# Binding a Loop-Rich Site on a HEPN Domain Protein

A site built from loops as well as helices poses a mixed chemical problem. Its backbone amides and polar side chains need hydrogen-bond partners when water is displaced, while its nonpolar groups need closely fitting neighbors. The target here, a bacterial HEPN domain-containing protein, presented such a site to a 93-residue minibinder. All structures and binding changes were computed, and none was checked by measurement.

Target sequence: MNNFSKTVEEIILKDSHYKQAAYYFVLAALEYAQKKVEKYHHITGQELLEGIKEYALNEFGPTVYDVFKYWGINSSEDFGNIVFNMVDCGLMGKTEEDSLEDFKGGYDFKKVFVDEYKMKIEG

Starting binder: LYPFPSAFFSKEETIKMLLSLAKKLKKGFSEDILRELAFKSQSFVMEFGSEEDKKEMEKAIDRLYENQKNMKVKKEFIDFAEKLLEKHLKELQ

Here is the predicted structure of the unmutated complex.
């Protein structure tokens, strides 16, 4: 009877671009990012994007790119949409400095999750 | 960005969890636990706190950030957070 799960189902009825697992993933990645940054203030969207990169590689390894595509996530902007869907429905809060613009122009998914991962294994 | 505690826990459950973090810090200091207390107590105040609570928390977090090597300031934050949480717990009774 988790309020988070019920509200995410309502979000998906309104915006079907992303799977429920994507919402849980972003929340877990936020917690990961909070532990990785050495500060006390809430984290930014850019800090979250960096945390997502590390966390996804830890959890899914070589399959990150395919998992994200299955979830409907093709670019960093999609993470912004997921976050702000949760803000709009009262699952997350933001500061005055947080905006969707923080998620535009993030890292290249194929380069990071496919190309650079192959270099790490083969190198 | 921060998750609202009510997405997962009642107000009372959240207070008790955060008080547990504060008590752990008093038994043995850990920078990781302090950061967790700071993040989560800010989230608590943003959802459940008065405007005065929000202003006091903001000042406390800024002071903590500006004095990252000062153990006295860190202990002051722990006491501040504990008192704020105990106040909110009492209000539920």
């Amino acid at each position: 009877m988790n309020n988070f799960s019920k509200t995410v189902e309502e979000i998906i009825l309104k915006d079907s671009h992303y799977k429920q697992a994507a919402y849980y993933f972003v929340l877990a990645a936020l917690e990961y990012a909070q532990k990785k940054v050495e500060k006390y203030h809430h984290i930014t969207g850019q800090e979250l994007l960096e945390g997502i990169k590390e966390y996804a590689l830890n959890e899914f390894g070589p399959t990150v790119y395919d998992v994200f595509k299955y979830w409907g996530i093709n670019s960093s902007e999609d993470f912004g949409n997921i976050v702000f869907n949760m803000v709009d429905c009262g699952l997350m809060g933001k500061t005055e400095e947080d905006s969707l613009e923080d998620f535009k122009g993030g890292y290249d998914f194929k380069k990071v999750f496919v190309d650079e991962y192959k270099m790490k294994i083969e190198g | 960005l921060y998750p609202f505690p009510s997405a997962f826990f009642s107000k009372e459950e959240t207070i008790k969890m955060l008080l547990s973090l504060a008590k752990k810090l008093k038994k043995g200091f850990s920078e990781d636990i302090l950061r967790e207390l700071a993040f989560k107590s800010q989230s608590f105040v943003m959802e459940f706190g008065s405007e005065e609570d929000k202003k006091e928390m903001e000042k406390a977090i800024d002071r903590l950030y500006e004095n990252q090597k000062n153990m006295k300031v860190k202990k002051e934050f722990i006491d501040f957070a504990e008192k704020l949480l105990e106040k909110h717990l009492k209000e539920l009774q």

The binder's N-terminal loop lay along target Gly90 to Lys94 and reached target Phe4, Leu27 and Leu30. Its second and third helices gathered around the target loop bearing Tyr40, His41 and His42. Each candidate was made from, and compared with, the best design so far, called the reference.

## The N-terminal loop and the surroundings of target Tyr40

The first candidate combined A7L, E31Y and K74D. Binder Ala7 had rested against target Phe4 and shared a backbone hydrogen bond with it, while binder Glu31 had hydrogen-bonded to target Tyr40, which binder Lys74 only grazed. The predicted effect on affinity was severely detrimental. No reliable bound arrangement emerged, so contacts could not explain the loss, and no single substitution could be blamed.

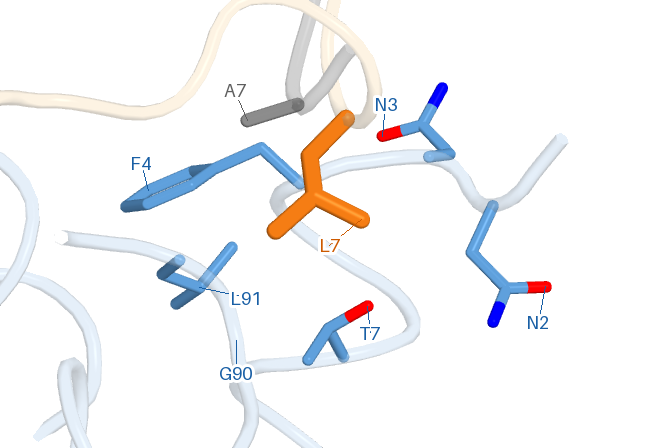
A7L near target Phe4, Gly90 and Leu91, with the old side chain gray, the new one orange and target residues blue. Only one of the repeated predictions is pictured each time, with dashes for its possible hydrogen bonds; some don't hold up in repeat predictions, and the text doesn't count them.

Y65F removed the hydroxyl from a third-helix ring that lay against target Lys39, Tyr40 and His41. This variant was predicted to bind better and was kept as the reference. Phenylalanine touched the same three residues, suggesting that the hydroxyl had been dispensable and may have cost some desolvation without forming a hydrogen bond in return.

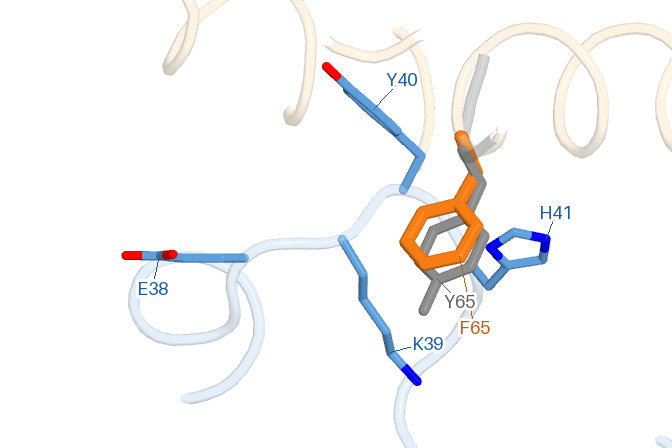
Y65F beside target Glu38, Lys39, Tyr40 and His41.

Q68W replaced a binder loop glutamine that had lightly brushed target Glu38 and Tyr40. With this substitution included, the binder was expected to fall far short of the reference. The complex could not be modelled with confidence. The bulky indole may have lacked room, but there were no dependable contacts to show this.

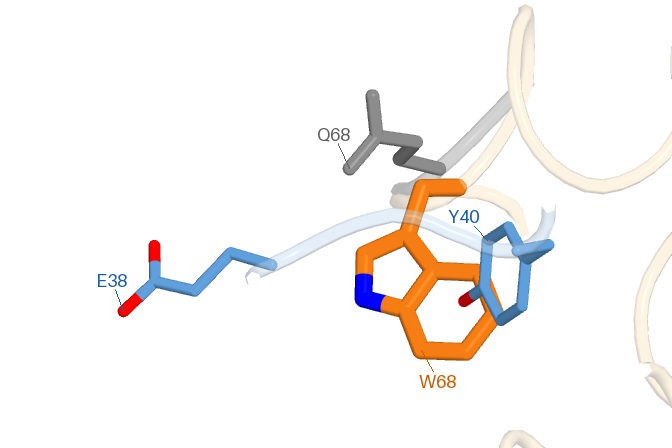
Q68W near target Glu38 and Tyr40, with the variant laid onto the earlier design's pose.

S6E put a negative charge in the N-terminal loop, where serine had made only glancing contact with target Asn3. The substitution greatly weakened predicted binding. Again no trustworthy binding geometry was found, and the serine's marginal contact did not account for so large an effect.

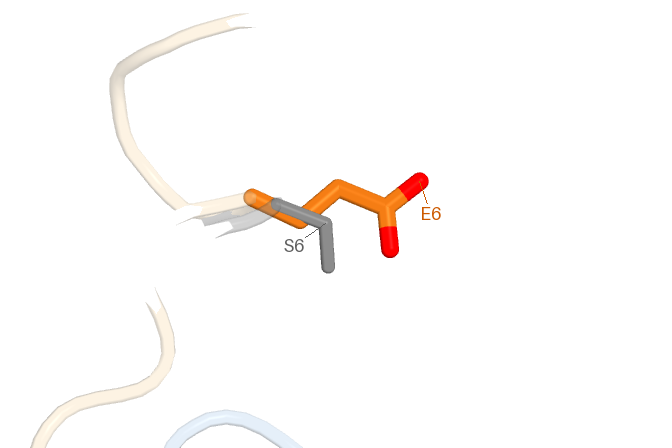
S6E, with no target residue close enough to be drawn.

E31Q, D62E and L64F were made together. Binder Glu31 and Asp62 had hydrogen-bonded to target Tyr40 and His41, respectively, and binder Leu64 had leaned against that tyrosine. This candidate was expected to bind far less avidly than the reference. Gln31 and Phe64 preserved their predecessors' contacts, but Glu62 found no steady partner. Binder Leu34 also lost target Tyr40, and binder Phe65 lost both target rings. Three seemingly conservative changes had apparently disturbed the fit of their neighbors.

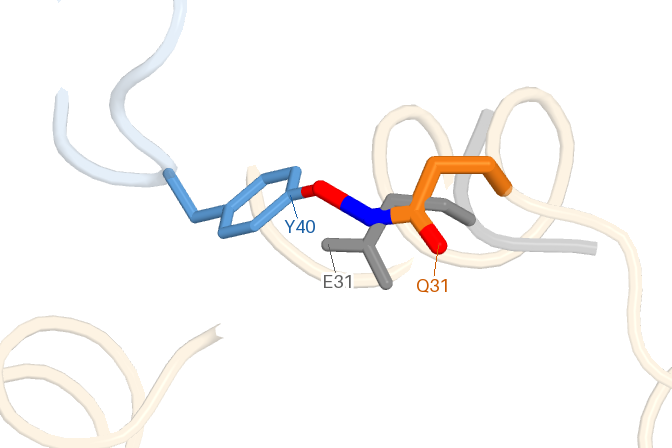
E31Q beside target Tyr40.

F4S removed a ring from the binder's N-terminal loop. The phenylalanine had covered target Gly90 through Gly93 and formed a backbone hydrogen bond with Leu91. The computed effect on affinity was detrimental. Serine kept that bond and added one to the backbone of target Gly90, but it covered less of the segment, and binder Ala7 lost its hold on target Phe4. The new bond probably did not repay these losses.

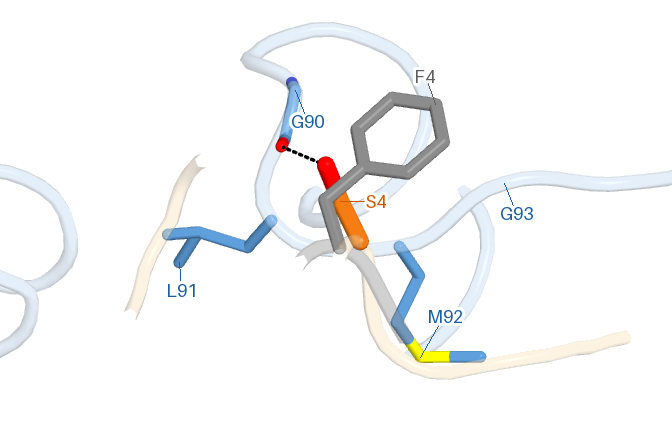
F4S against target Gly90, Leu91, Met92 and Gly93.

L64H changed only the third-helix leucine adjoining target Tyr40. The variant was predicted to bind much worse and was dropped. Histidine still touched the tyrosine, so the contacts offered no explanation. A flat, polar imidazole may have been costlier to bury there than an aliphatic side chain, or simply a poorer fit.

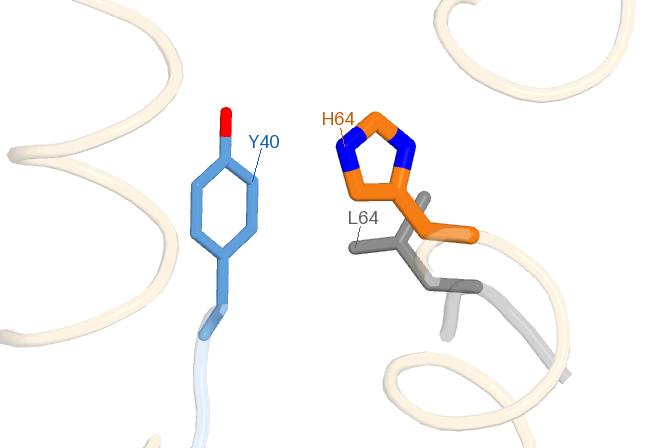
L64H beside target Tyr40.

## The N-terminal loop against the target helices

P3I exchanged a binder proline, which touched target Leu30 in the reference, for a branched hydrophobic residue. With isoleucine in place, the binder was expected to outbind the reference, and P3I was carried forward alongside Y65F. Ile3 reached target Leu27 and Met92 as well as Leu30, while binder Leu1 gained contacts with target Lys94 and Phe103. Fuller coverage of nonpolar surface was the likely benefit.

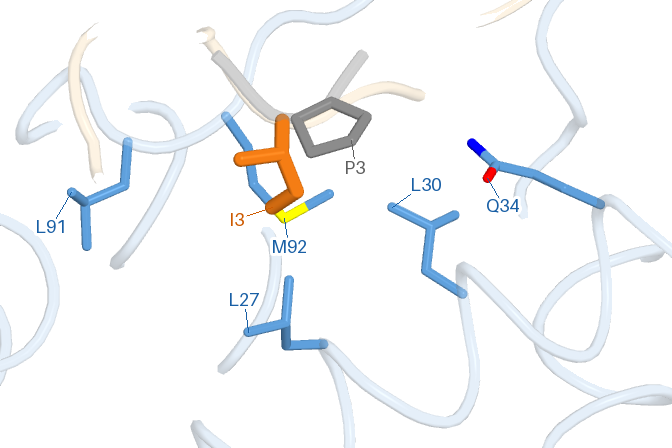
P3I among target Leu27, Leu30, Gln34, Leu91 and Met92.

A7L was next made alone, replacing the alanine that met target Phe4 through both packing and a backbone hydrogen bond. It sharply weakened modelled binding. Leucine touched target Leu91 instead, binder Phe4 lost its backbone bond to that residue, and binder Ile3 lost target Met92. The larger side chain seemed to have shifted the loop out of register, which may also have contributed to the first candidate's result.

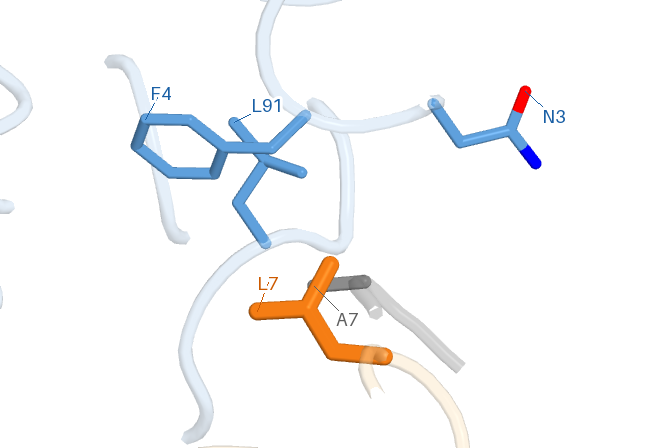
A7L near target Asn3, Phe4 and Leu91.

## The target loops around Tyr40 and Leu91

F65L substituted an aliphatic side chain for the binder ring spanning target Lys39, Tyr40 and His41. The resulting binder was expected to bind less avidly than the reference. Leucine reached only Tyr40, and binder Arg35 lost hydrogen bonds to the backbone of target Val37 and Lys39. Hydrophobicity alone was apparently insufficient at this position, where engaging several residues of the target loop seemed to matter more.

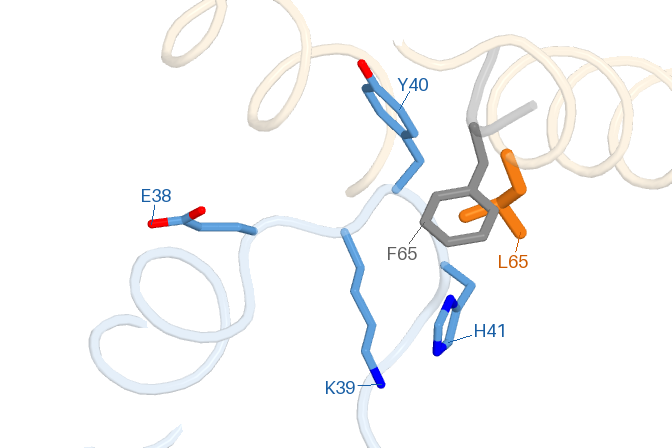
F65L beside target Glu38, Lys39, Tyr40 and His41.

Another candidate combined F4N, L34F and F65D. Binder Phe4 had lain along target Gly90 to Gly93, second-helix Leu34 against target Tyr40, and binder Phe65 across target Lys39 to His41. The predicted effect on affinity was beneficial, and all three substitutions joined P3I in the new reference.

Asp65 still touched target Lys39 and His41, and it hydrogen-bonded to His41 and the Tyr40 backbone, engaging the same three residues through different chemistry. Asn4 bonded to the backbone of target Gly90, kept the main-chain bond to Leu91, and touched Gly90 and Met92. Phe34 maintained contact with target Tyr40. The aspartate's polar bonds offered a plausible explanation, but no substitution was isolated. In particular, serine had formed similar bonds at binder position 4 and fared worse, so asparagine was not necessarily helpful in itself.

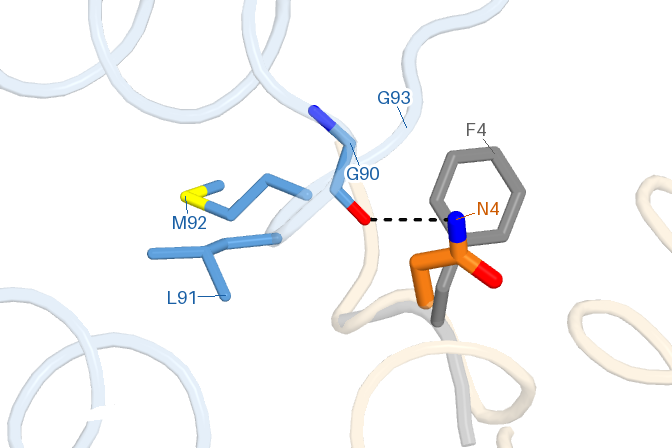
F4N against target Gly90, Leu91, Met92 and Gly93.

F34V then shrank the newly introduced ring beside target Tyr40. The variant showed no clear gain or loss in predicted binding, and the reference kept Phe34. Valine scarcely reached the tyrosine, but binder Ala38 came into contact with it, and binder Phe39 and Ser43 gained hydrogen bonds to target His42. Either these adjustments compensated or the ring had contributed little.

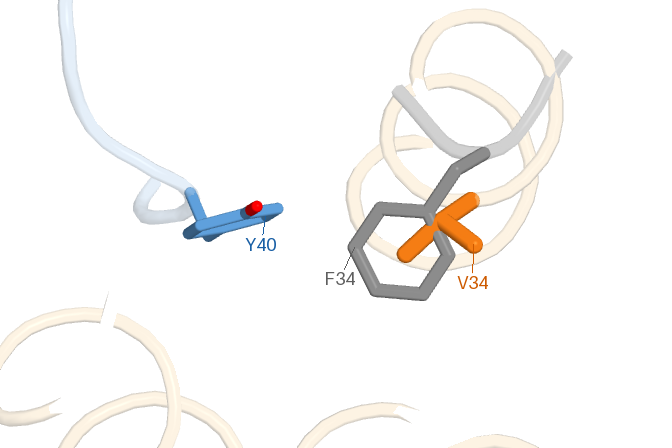
F34V beside target Tyr40.

F8V, D65H and Q68H were introduced together. Binder Phe8 had touched target Phe4, binder Asp65 had bonded to target His41 and the Tyr40 backbone, and binder Gln68 had bonded to the backbone of target Glu38 while resting on Tyr40. Carrying all three, the binder was expected to underperform the reference by a wide margin. Val8 had no stable contact, His65 touched target Lys39 and His41 without hydrogen bonding, and His68 merely skimmed target Tyr40. The loss was probably shared between polar bonds and packing, in unknown proportions.

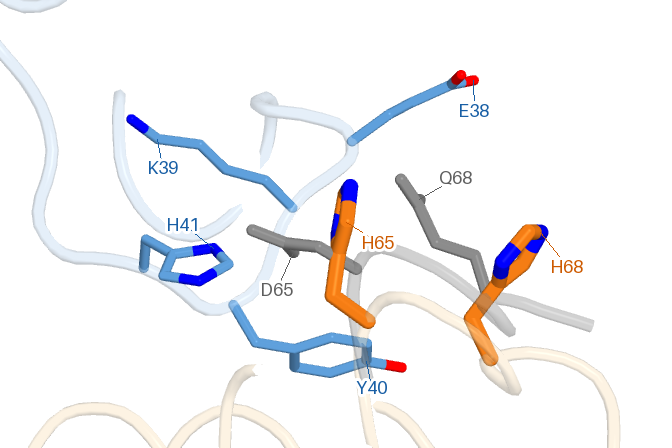
D65H and Q68H near target Glu38, Lys39, Tyr40 and His41.

## Target His42 and the binder's N-terminus

S43D placed a carboxylate on the second helix, where serine had hardly reached target His42. It had essentially no effect on computed binding and was not retained. Aspartate did hydrogen-bond to the histidine, but binder Ile3 and Asn4 lost some packing as the N-terminal contacts rearranged. Those losses, or the cost of stripping water from a charge, may have offset the new bond.

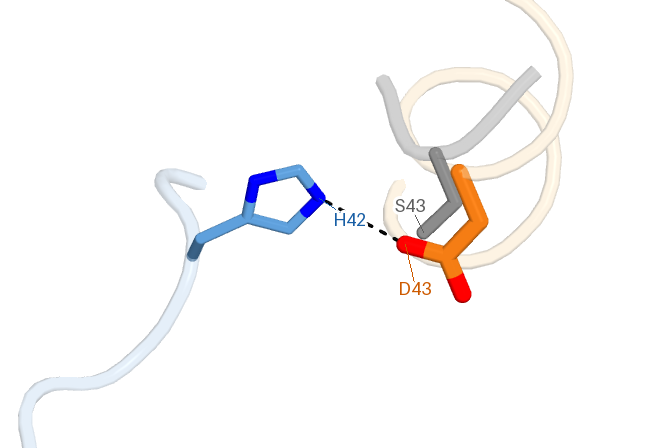
S43D beside target His42.

L1N, E31V and M46N altered the N-terminus and second helix. Binder Leu1 had nestled among target Val83, Lys94, Asp98 and Phe103, binder Glu31 had bonded to target Tyr40, and binder Met46 had grazed target His42 and Lys94. This candidate was expected to bind less avidly than the reference. Asn1 retained its backbone bonds to target Ile43 and Asp98 but lost the packing, and Val31 had no lasting partner. A new bond from Asn46 to target His42 was apparently too little compensation.

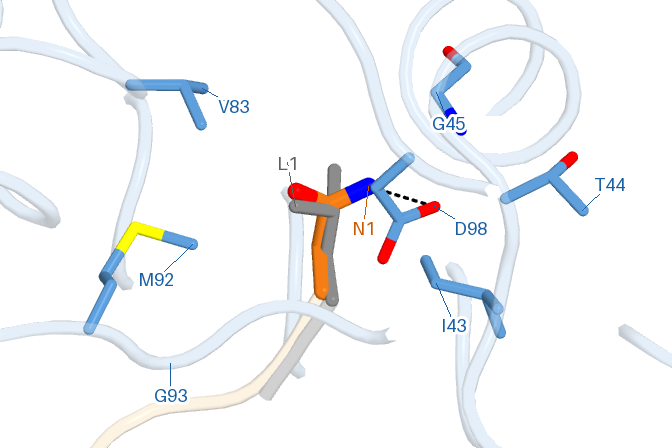
L1N among target residues including Ile43, Val83, Met92 and Asp98.

I3W, F39I and M46H were also combined. Binder Ile3 had touched the target's Leu27, Leu30 and Glu31, second-helix Phe39 had spanned target Gln34 and Tyr40 through His42, and binder Met46 had been peripheral. The predicted effect on affinity was strongly detrimental. Trp3 retained only target Leu27, Ile39 retained only target Gln34, and His46 remained marginal. Binder Gln42 also lost a bond to the backbone of target His42. Poorer fit in two regions was the likely cause, although the substitutions could not be judged separately.

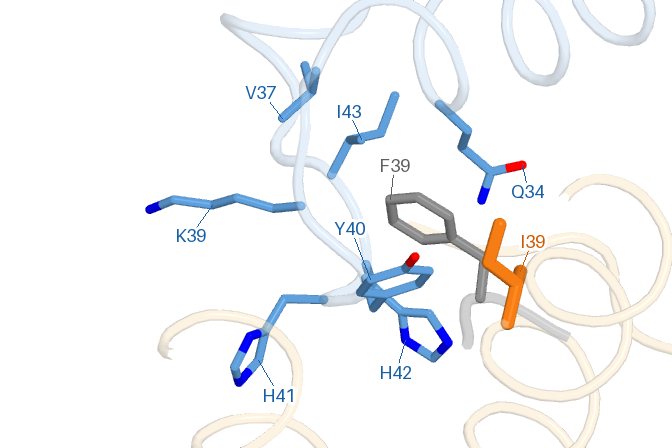
F39I near target residues including Gln34, Tyr40, His41 and His42.

## The interface as a whole

The best design was the candidate that introduced F4N, L34F and F65D. It differed from the start by P3I, F4N, L34F and Y65D, and it was predicted to bind far better, with a confidently modelled interface.

Final binder: LYINPSAFFSKEETIKMLLSLAKKLKKGFSEDIFRELAFKSQSFVMEFGSEEDKKEMEKAIDRLDENQKNMKVKKEFIDFAEKLLEKHLKELQ

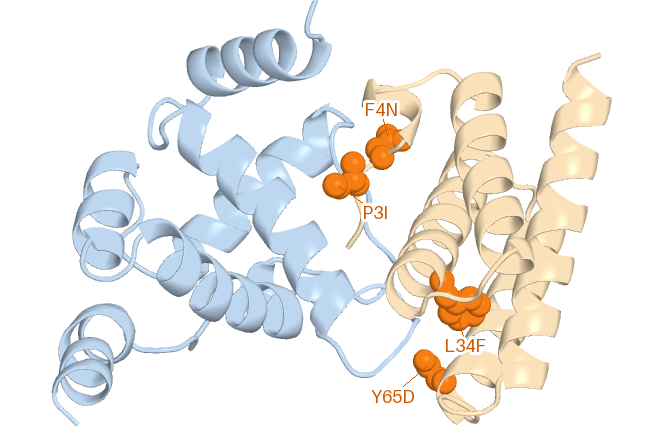
The final complex, with the target pale blue, the binder pale orange and side chains that differ from the start as orange spheres.

In the binder's N-terminal loop, the predictions favored leucine at position 1, isoleucine at 3, serine at 6 and a small alanine at 7, with backbone bonds to target Ile43, Leu91 and Gly93 intact. Position 4 accommodated phenylalanine or, alongside other changes, asparagine.

Around target Tyr40 to His42, they favored leucine at binder position 64 and a residue at 65 that engaged target Lys39 through His41, either phenylalanine by packing or aspartate with added hydrogen bonds. The best design also kept aromatic Phe8 and Phe39 and the hydrogen-bonding Glu31, Asp62 and Gln68, although support for Leu1 and for all of these but Gln68 came from combined substitutions. Binder Tyr2, Arg35 and Gln42 contributed contacts but were never varied, while positions 34 and 43 tolerated the changes tried.

The predictions disfavored added bulk at binder positions 7 and 68, serine at 4, glutamate at 6, histidine at 64 and leucine at 65. They also gave little reason to seek an extra hydrogen bond to target His42 at the expense of existing packing.